# Reading a minibinder interface on a PPOX class enzyme

A tryptophan on a target loop, with several binder side chains gathered around it, is the landmark of this site. The target is a PPOX class probable F420-dependent enzyme of the Rv3369 family, from Actinomycetes, and the binder is a 68-residue miniprotein with three helices.

Target sequence: MDTTLGDRLERERNAWLCTVRPDGSPHVTPVWFVYRENTWWIGSSERNRKVRNMINDPRVSLALEDGMAPVVAEGLATVHEGDFPEDVVAAFAAKYDGWDVTETWAGEGARVLVEVRMTKWLLSGVAQ

Starting binder: MTPKSNLSPGESVAFFREAAPRGRRLKEEYRQGRTIPEMKAEFRAAYAAEYDEETIDDTFDDVLDFRP

Predicted structure:
């Protein structure tokens, strides 16, 4: 059975996101994401540790769950506060059963959309 | 002084995994009318013996963010 990187990114629901804390230590948490045109998109809130980390130091790493068929990426994050691209919001809804990535819960803080532009794939050391 | 702080990546993953089932219940409770301050207070009470408050709050935010 053929499985392409594109198919995995479209179908796999979870990725591990590693961000850099102000003291240089790593923070790792699972995220939901959509991948489009060399970019990962992640929804979160302004209060979240990963968001605060990415604002301070934009370097991130992302990995899919299956270490026996590893997909590992590095990129640079930009945090967007409002004006969420409609096509990205629709992609989240399509992938996650109608989930509205922009929905704010009372007391959560404002929603943000994180744009991670890829700088490197570490899957094989060869551009794919 | 037993509460953990400054978790390593492995410790952070372990705590997230421990907390994730509670996170699903919190999402259901929010939809039924509970407030985030109430749910955060419950989360802190549940883990205060093991982790410091900042670590608990960071994990609460991560678990809450992981929602349909």
């Amino acid at each position: 059975m053929d499985t392409t990187l594109g198919d995995r990114l479209e179908r796999e629901r979870n990725a591990w996101l590693c961000t850099v804390r102000p003291d240089g230590s790593p923070h790792v948490t699972p995220v939901w994401f959509v991948y489009r045109e060399n970019t990962w998109w992640i929804g979160s809130s302004e209060r979240n540790r990963k968001v605060r980390n990415m604002i301070n130091d934009p370097r991130v790493s992302l990995a899919l769950e299956d270490g026996m068929a590893p997909v590992v990426a590095e990129g640079l994050a930009t945090v967007h506060e409002g004006d969420f691209p409609e096509d990205v919001v629709a992609a989240f809804a399509a992938k996650y059963d109608g989930w509205d990535v922009t929905e704010t819960w009372a007391g959560e803080g404002a929603r943000v959309l994180v744009e991670v532009r890829m700088t490197k794939w570490l899957l094989s050391g060869v551009a794919q | 002084m037993t509460p953990k702080s400054n978790l390593s990546p492995g410790e952070s993953v372990a705590f997230f995994r421990e907390a994730a089932p509670r996170g699903r219940r919190l999402k259901e409770e929010y939809r039924q009318g509970r407030t985030i301050p109430e749910m955060k207070a419950e989360f802190r009470a549940a883990y205060a013996a093991e982790y410091d408050e900042e670590t608990i709050d960071d994990t609460f935010d991560d678990v809450l963010d992981f929602r349909p």

That tryptophan is target Trp105, met by binder Lys27, Tyr30, Ile36, Leu64 and Arg67. Acidic side chains on binder helix 3 face the target's basic Arg49, Lys50, Arg52 and Arg111, while the start of helix 1 lies across target Trp16, Pro26, Val28 and Pro30.

All structures here are predictions, and every change in binding is calculated from them rather than measured. Each design is compared with the reference, the best design up to that point, and swaps always name binder positions.

## Helix 3 and the tail

Design 1 combines D58Q, D62T and D65L. In the reference, binder Asp58 forms salt bridges with target Arg49 and Arg52, Asp62 with Lys50, and Asp65 with Lys50 and Arg111. Predicted binding is far weaker, and the binder cannot be placed reliably. Removing so much negative charge opposite a basic surface is the likely cause, though no single swap can be blamed.

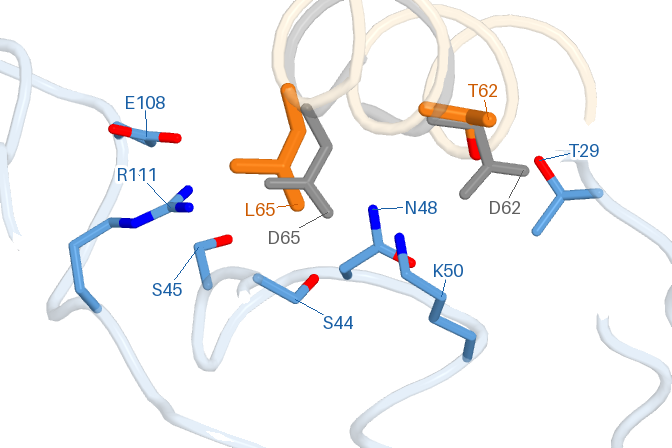
D65L and D62T, overlaid on the reference pose near target Thr29, Lys50 and Arg111, with old side chains gray, new ones orange and target residues blue. Only one of the repeated predictions is pictured each time, with dashes for its possible hydrogen bonds; the text follows the consensus of the predictions, so the two can differ.

Design 2 pairs D65P with R67E. Besides its salt bridges, binder Asp65 hydrogen-bonds to target Ser44, while binder Arg67 pairs with target Glu108, rests on Trp105 and bonds to the Glu103 backbone. The calculation strongly disfavors this pair and yields no dependable pose. Proline may distort the end of the helix while removing a charge, and glutamate may repel Glu108.

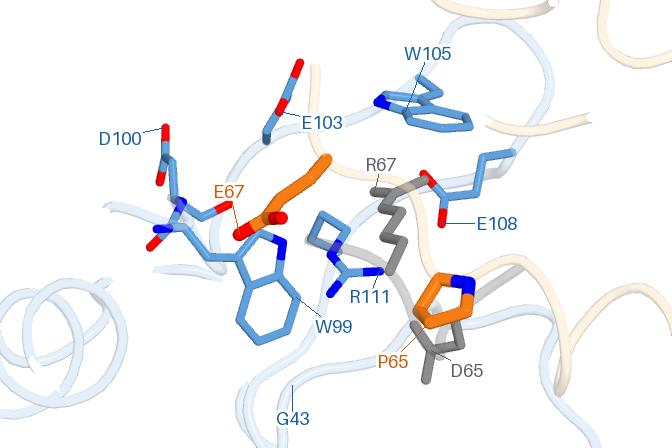
R67E and D65P, overlaid on the reference pose near target Glu103, Trp105, Glu108 and Arg111.

## Helix 1 and the target strand

Design 3 makes one swap, S12Q, where the serine only grazes target Arg21 and Val28. It ranks better and becomes the reference. Gln12 hydrogen-bonds to the backbone of target Pro26 and Val28 and lies against His27, and binder Asp58 gains a salt bridge to target Arg21. The longer side chain probably brings a polar group to backbone atoms that serine cannot reach.

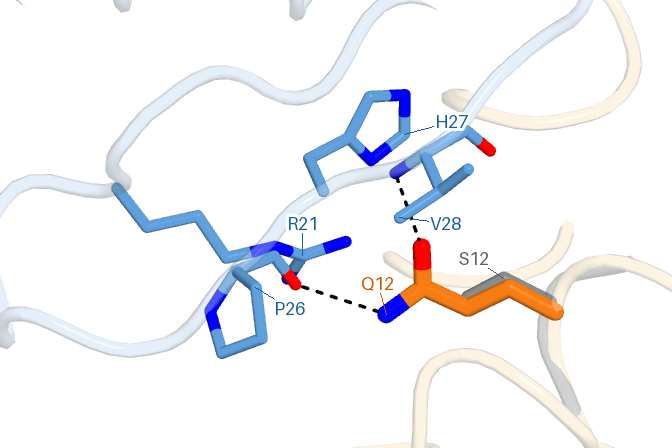
S12Q beside target Arg21, Pro26, His27 and Val28.

## The aspartates and Arg67 of the binder

Design 4 carries D58I, D62T and D65W, replacing the aspartates that pair with target Arg21, Arg49, Lys50, Arg52 and Arg111. It ranks far worse, with no trustworthy placement of the binder. As in design 1, lost charge pairing is a reasonable explanation, and hydrophobic bulk does not appear to compensate.

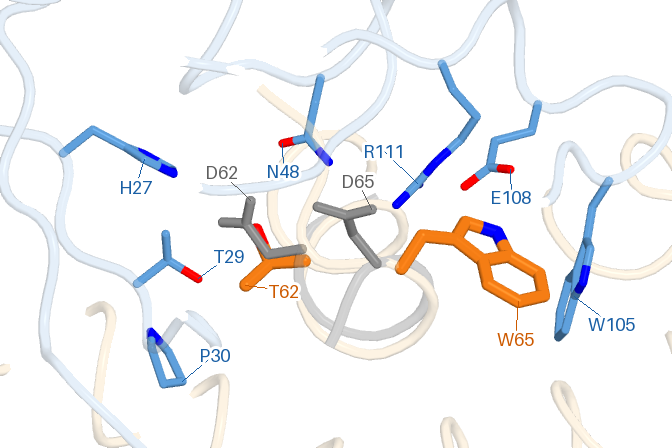
D65W and D62T, overlaid on the reference pose near target His27, Thr29, Trp105 and Arg111.

Design 5 tries R67F alone, at the arginine that touches target Trp105 and pairs with Glu108. Predicted binding is weaker. The phenylalanine finds no lasting partner, and binder Asp62 loses its links to target Thr29 and Lys50. Arginine seems to suit this spot because it offers both a flexible chain for packing and a charged tip.

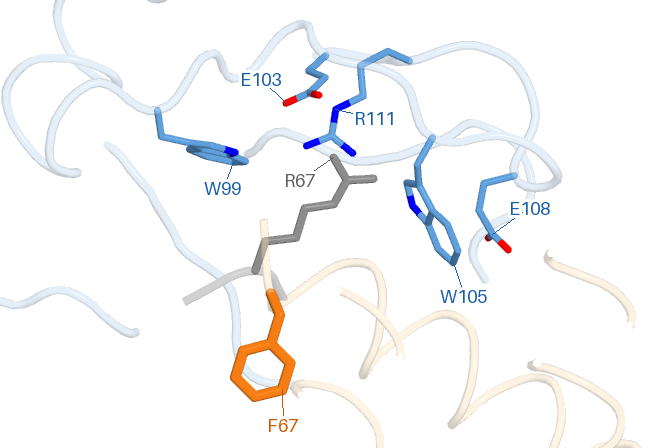
R67F with target Trp99, Glu103, Trp105, Glu108 and Arg111.

## Around the target's Trp105 loop and Asn48

Design 6 joins L26H and I36L. Binder Leu26 has no regular contact with the target, and in the current reference Ile36 touches only target Gly107. The calculation favors the pair, and both swaps are carried forward alongside Gln12. Leu36 lies against target Trp105, Gly107 and Glu108, whereas His26 stays out of contact. Leucine may fit the loop more closely, but an indirect contribution from His26 cannot be excluded.

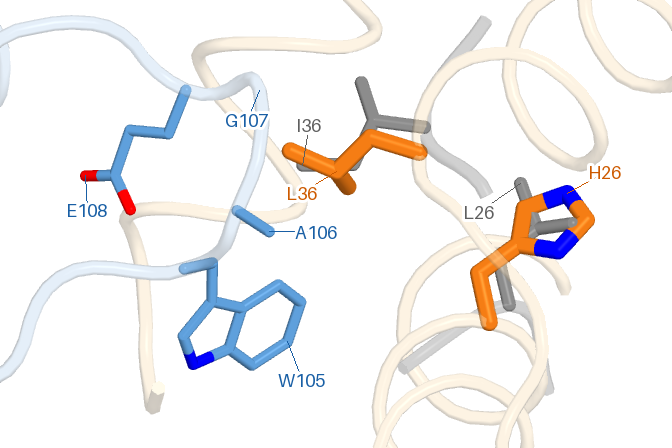
I36L and L26H, shown with target Trp105, Ala106, Gly107 and Glu108.

Design 7 introduces D61Q. The aspartate sits against target Asn48 and hydrogen-bonds to it through the binder backbone. This design ranks worse. Gln61 still touches Asn48, but the original hydrogen bond gives way to one with the backbone of target Arg49. That may be a poor exchange, especially as it also removes negative charge near a basic patch.

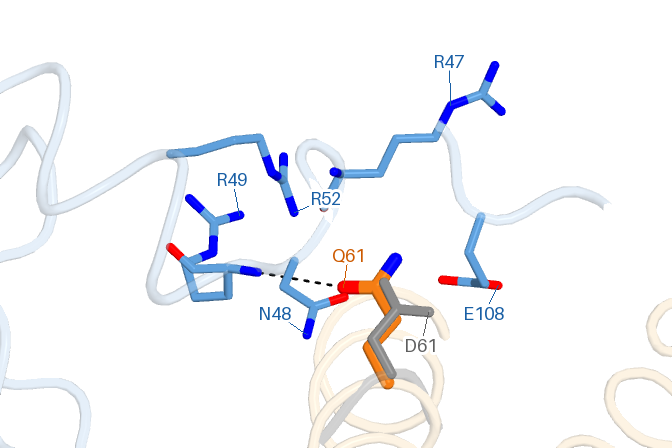
D61Q near target Arg47, Asn48, Arg49 and Arg52.

Design 8 combines K27E with L36I. Binder Lys27 lies on target Trp105, and Leu36 spans Trp105, Gly107 and Glu108. Predicted binding weakens. Glu27 keeps the tryptophan contact, while Ile36 no longer reaches Glu108. This fits a preference for leucine at position 36, although placing an acid near an already acidic loop could also explain it.

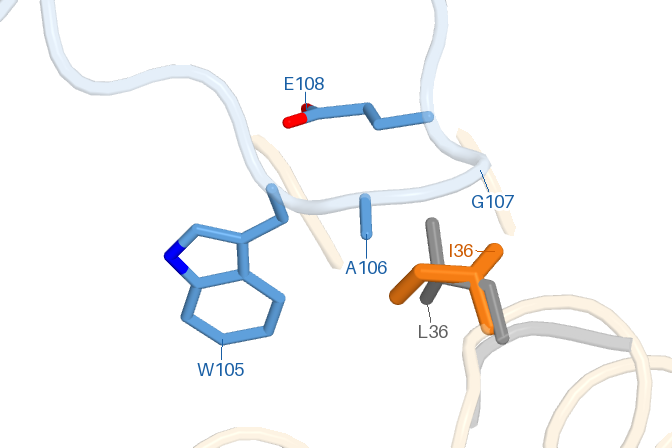
L36I against target Trp105, Ala106, Gly107 and Glu108.

Design 9 makes the swaps L36M, E54Y and D61T. Binder Leu36 covers the Trp105 loop, Glu54 forms a salt bridge with target Arg49, and Asp61 meets target Asn48. The combination is heavily disfavored by the calculation. Its pose is too uncertain for contacts to be read, but the loss of acids from helix 3 is a plausible contributor.

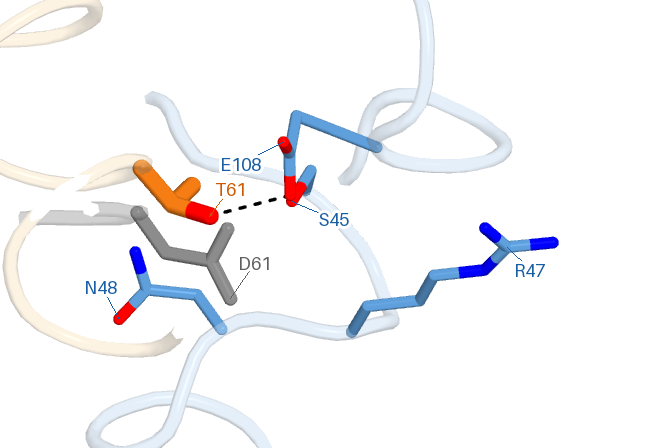
D61T near target Ser45, Arg47, Asn48 and Glu108.

Design 10 brings together K27Q, R31L and E54R. Binder Lys27 rests on target Trp105, Arg31 only brushes target Glu103, and Glu54 pairs with target Arg49. Predicted binding is much weaker, and no reliable arrangement emerges. Reversing the charge at position 54 could turn attraction into repulsion, though the other swaps may share the cost.

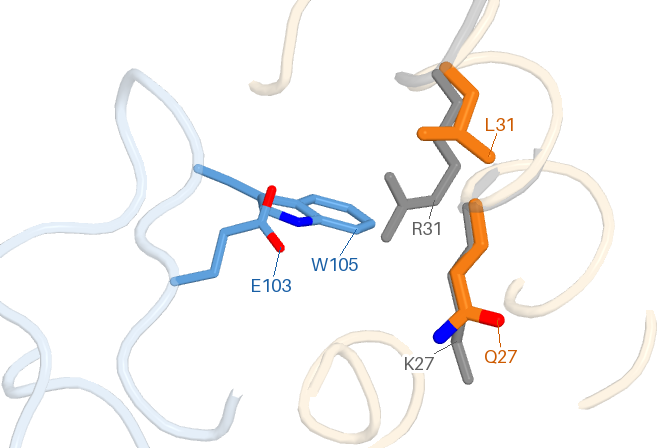
K27Q and R31L, overlaid on the reference pose beside target Glu103 and Trp105.

## The target's arginine patch and adjoining strand

Design 11 tests Q12L, at the glutamine that bonds to the backbone of target Pro26 and Val28. It ranks worse. Leu12 leans on target His27, but its side chain cannot form hydrogen bonds, and binder Asp58 loses its bridge to target Arg21. The benefit of glutamine therefore seems to come from its amide more than its size.

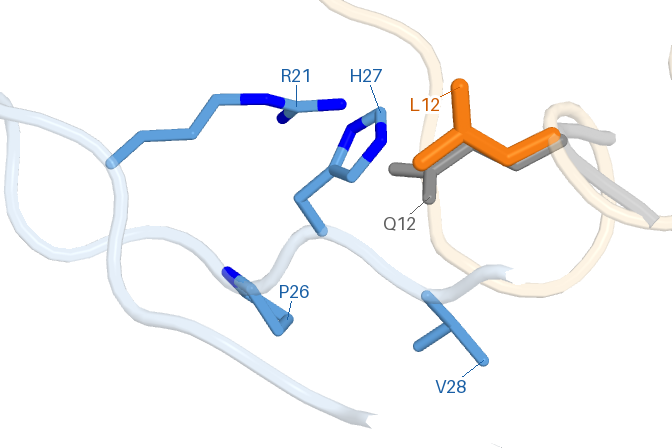
Q12L beside target Arg21, Pro26, His27 and Val28.

Design 12 has only D58F. The aspartate forms salt bridges with target Arg21, Arg49 and Arg52. The result is far weaker predicted binding. Phe58 still lies against Arg49, but the bridges are gone, and binder Leu64 loses touch with target Trp105. Because the swap stands alone, it shows that position 58 matters in the calculation, probably through its charge.

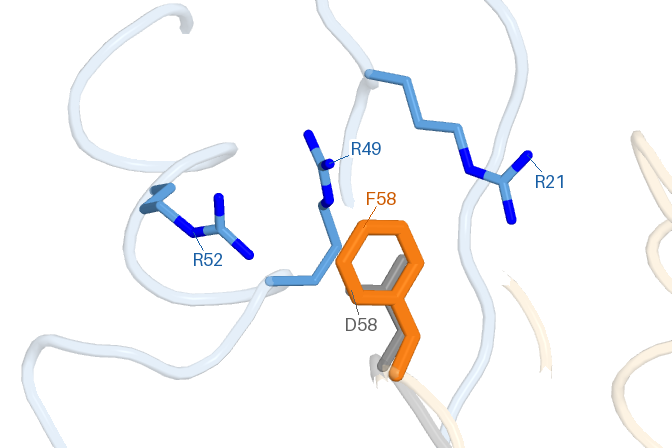
D58F among target Arg21, Arg49 and Arg52.

Design 13 combines E54R, L64Q and R67F. Binder Glu54 pairs with target Arg49, Leu64 touches target Trp105, and in this reference Arg67 lies on target Trp32. The design ranks far worse. Arg54 ends up near the like charge of target Arg21, Gln64 stays on Trp105, and Phe67 again has no stable contact. Repulsion plausibly adds to the penalty seen earlier for R67F alone.

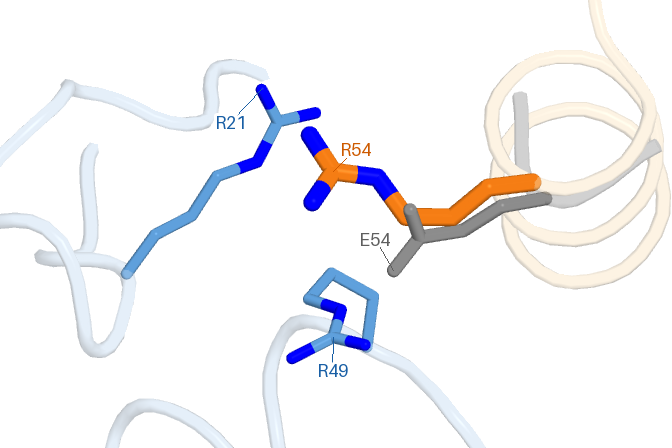
E54R near target Arg21 and Arg49.

Design 14 pairs D58Q with R67Y, changing the aspartate among the target's arginines and the arginine on target Trp32. The calculation disfavors it by a wide margin. Gln58 hydrogen-bonds to target Arg21 and His27 and still touches Arg49, but binder Glu54 loses its salt bridge and Tyr67 settles on nothing. Neutral hydrogen bonds appear not to replace the charge at position 58, although the tyrosine may also contribute.

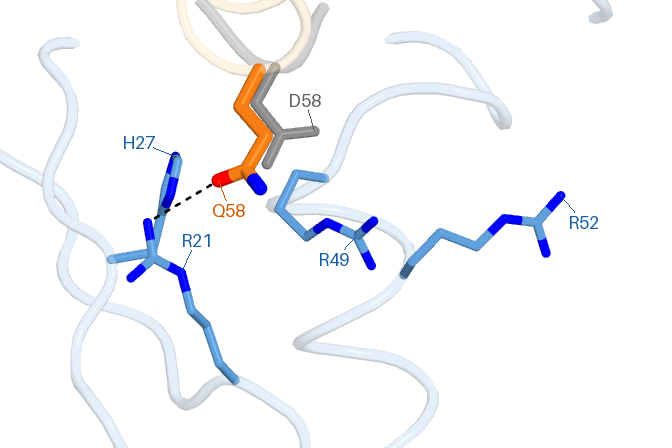
D58Q with target Arg21, His27, Arg49 and Arg52.

Design 15 applies E54L and D61L to the acids that meet target Arg49 and Asn48, respectively. Predicted binding drops steeply, leaving the binder's position unresolved. Design 9 also neutralizes both positions, and together the two suggest that this face of helix 3 needs its negative charge.

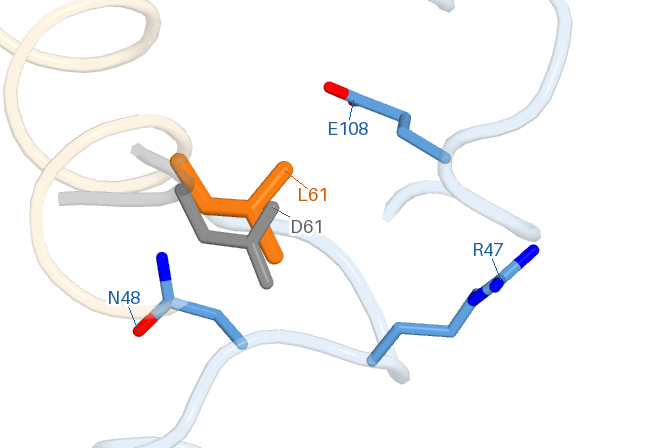
D61L near target Arg47, Asn48 and Glu108.

## Helices 1 and 2 and the tail

Design 16 contains Q12R and Y47F. Binder Gln12 bonds to the target backbone at Pro26 and Val28, while Tyr47 makes no consistent contact. It ranks much worse. Arg12 lies along target His27 and Val28 but brings positive charge close to Arg21, and binder Pro9 loses contact with target Pro26. Repulsion and lost hydrogen bonds are likely causes, though Phe47, still off the interface, could affect the binder's fold.

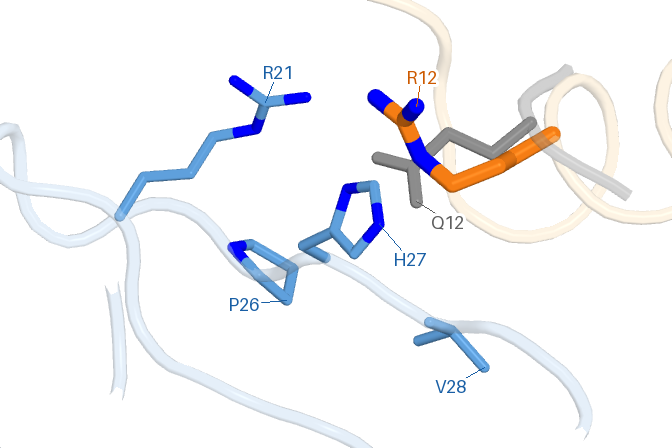
Q12R beside target Arg21, Pro26, His27 and Val28.

Design 17 makes F15Y and P37A, at positions in helices 1 and 2 that do not steadily touch the target. Predicted binding is far weaker, and the complex has no well-defined pose. The contacts do not explain this result.

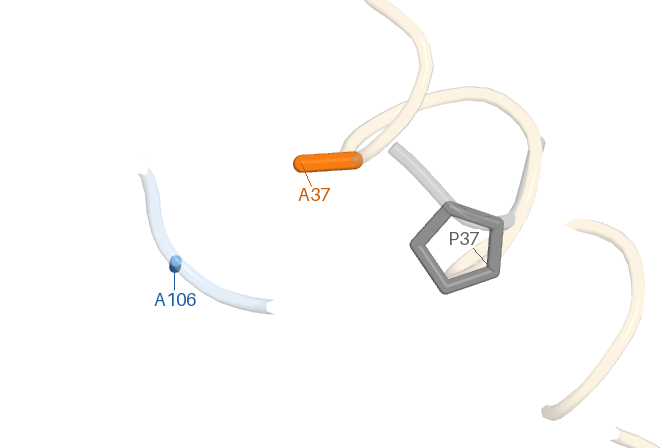
P37A, overlaid on the reference pose with target Ala106.

Design 18 combines V13M, M39L and F66Q. Binder Val13 touches target Trp16, Met39 has no persistent target contact, and Phe66 lies against target Asn14, Pro30, Val31 and Trp32. Predicted binding is stronger, and all three swaps enter the reference. Met13 reaches target Val28 as well as Trp16, Gln66 hydrogen-bonds to Asn14 while staying on Pro30 and Trp32, and Leu39 remains out of contact. Binder Arg67 moves from target Trp32 back to Glu103, Trp105 and Glu108, while binder Asp58 gives up its bridge to target Arg21. Wider packing, the new hydrogen bond and the shifted tail may all help, but their shares cannot be separated.

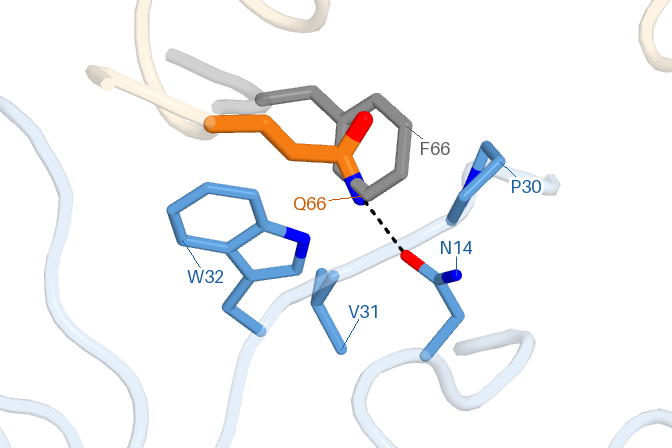
F66Q with target Asn14, Pro30, Val31 and Trp32.

## The whole interface

Design 18 is the best overall and ranks far better than the starting binder, with a confidently predicted interface. It carries S12Q, V13M, L26H, I36L, M39L and F66Q.

Final binder: MTPKSNLSPGEQMAFFREAAPRGRRHKEEYRQGRTLPELKAEFRAAYAAEYDEETIDDTFDDVLDQRP

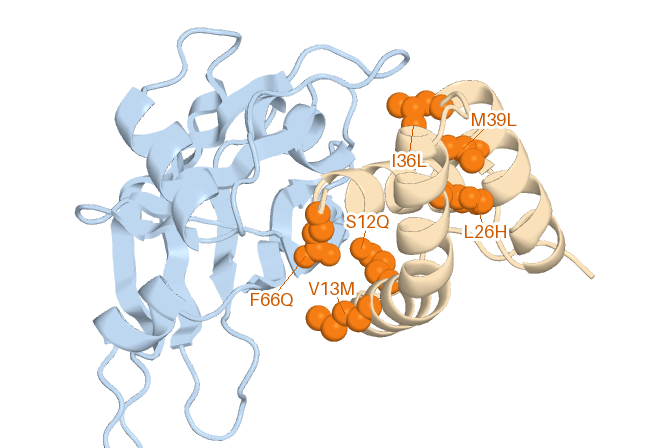
The final complex, with the target pale blue, the binder pale orange and side chains that differ from the start as orange spheres.

The predictions favor, above all, an acidic helix 3. Binder Glu54 and Asp58 face target Arg49, with Asp58 also reaching Arg52; Asp61 meets target Asn48; and Asp62 and Asp65 share target Lys50, with Asp65 also reaching Arg111. Single swaps support aspartate at positions 58 and 61, whereas the evidence for the other acids comes from combinations.

Around target Trp105, the favored design packs binder Lys27, Tyr30, Leu36 and Leu64, together with an arginine at position 67 that can pair with target Glu108. Along the target strand, the calculation prefers glutamine at binder position 12, whose amide can bond to the backbone, amid nonpolar contacts from binder Pro9, Met13 and Phe16. Glutamine at position 66 offers a polar partner to target Asn14, though it, like Met13 and Leu36, is favored only as part of a group.

The predictions argue against stripping acids from helix 3, putting arginine at binder positions 12 or 54 near the target's own arginines, and replacing Arg67 with an aromatic ring. Even positions outside the interface call for care, since changing them can sharply weaken predicted binding.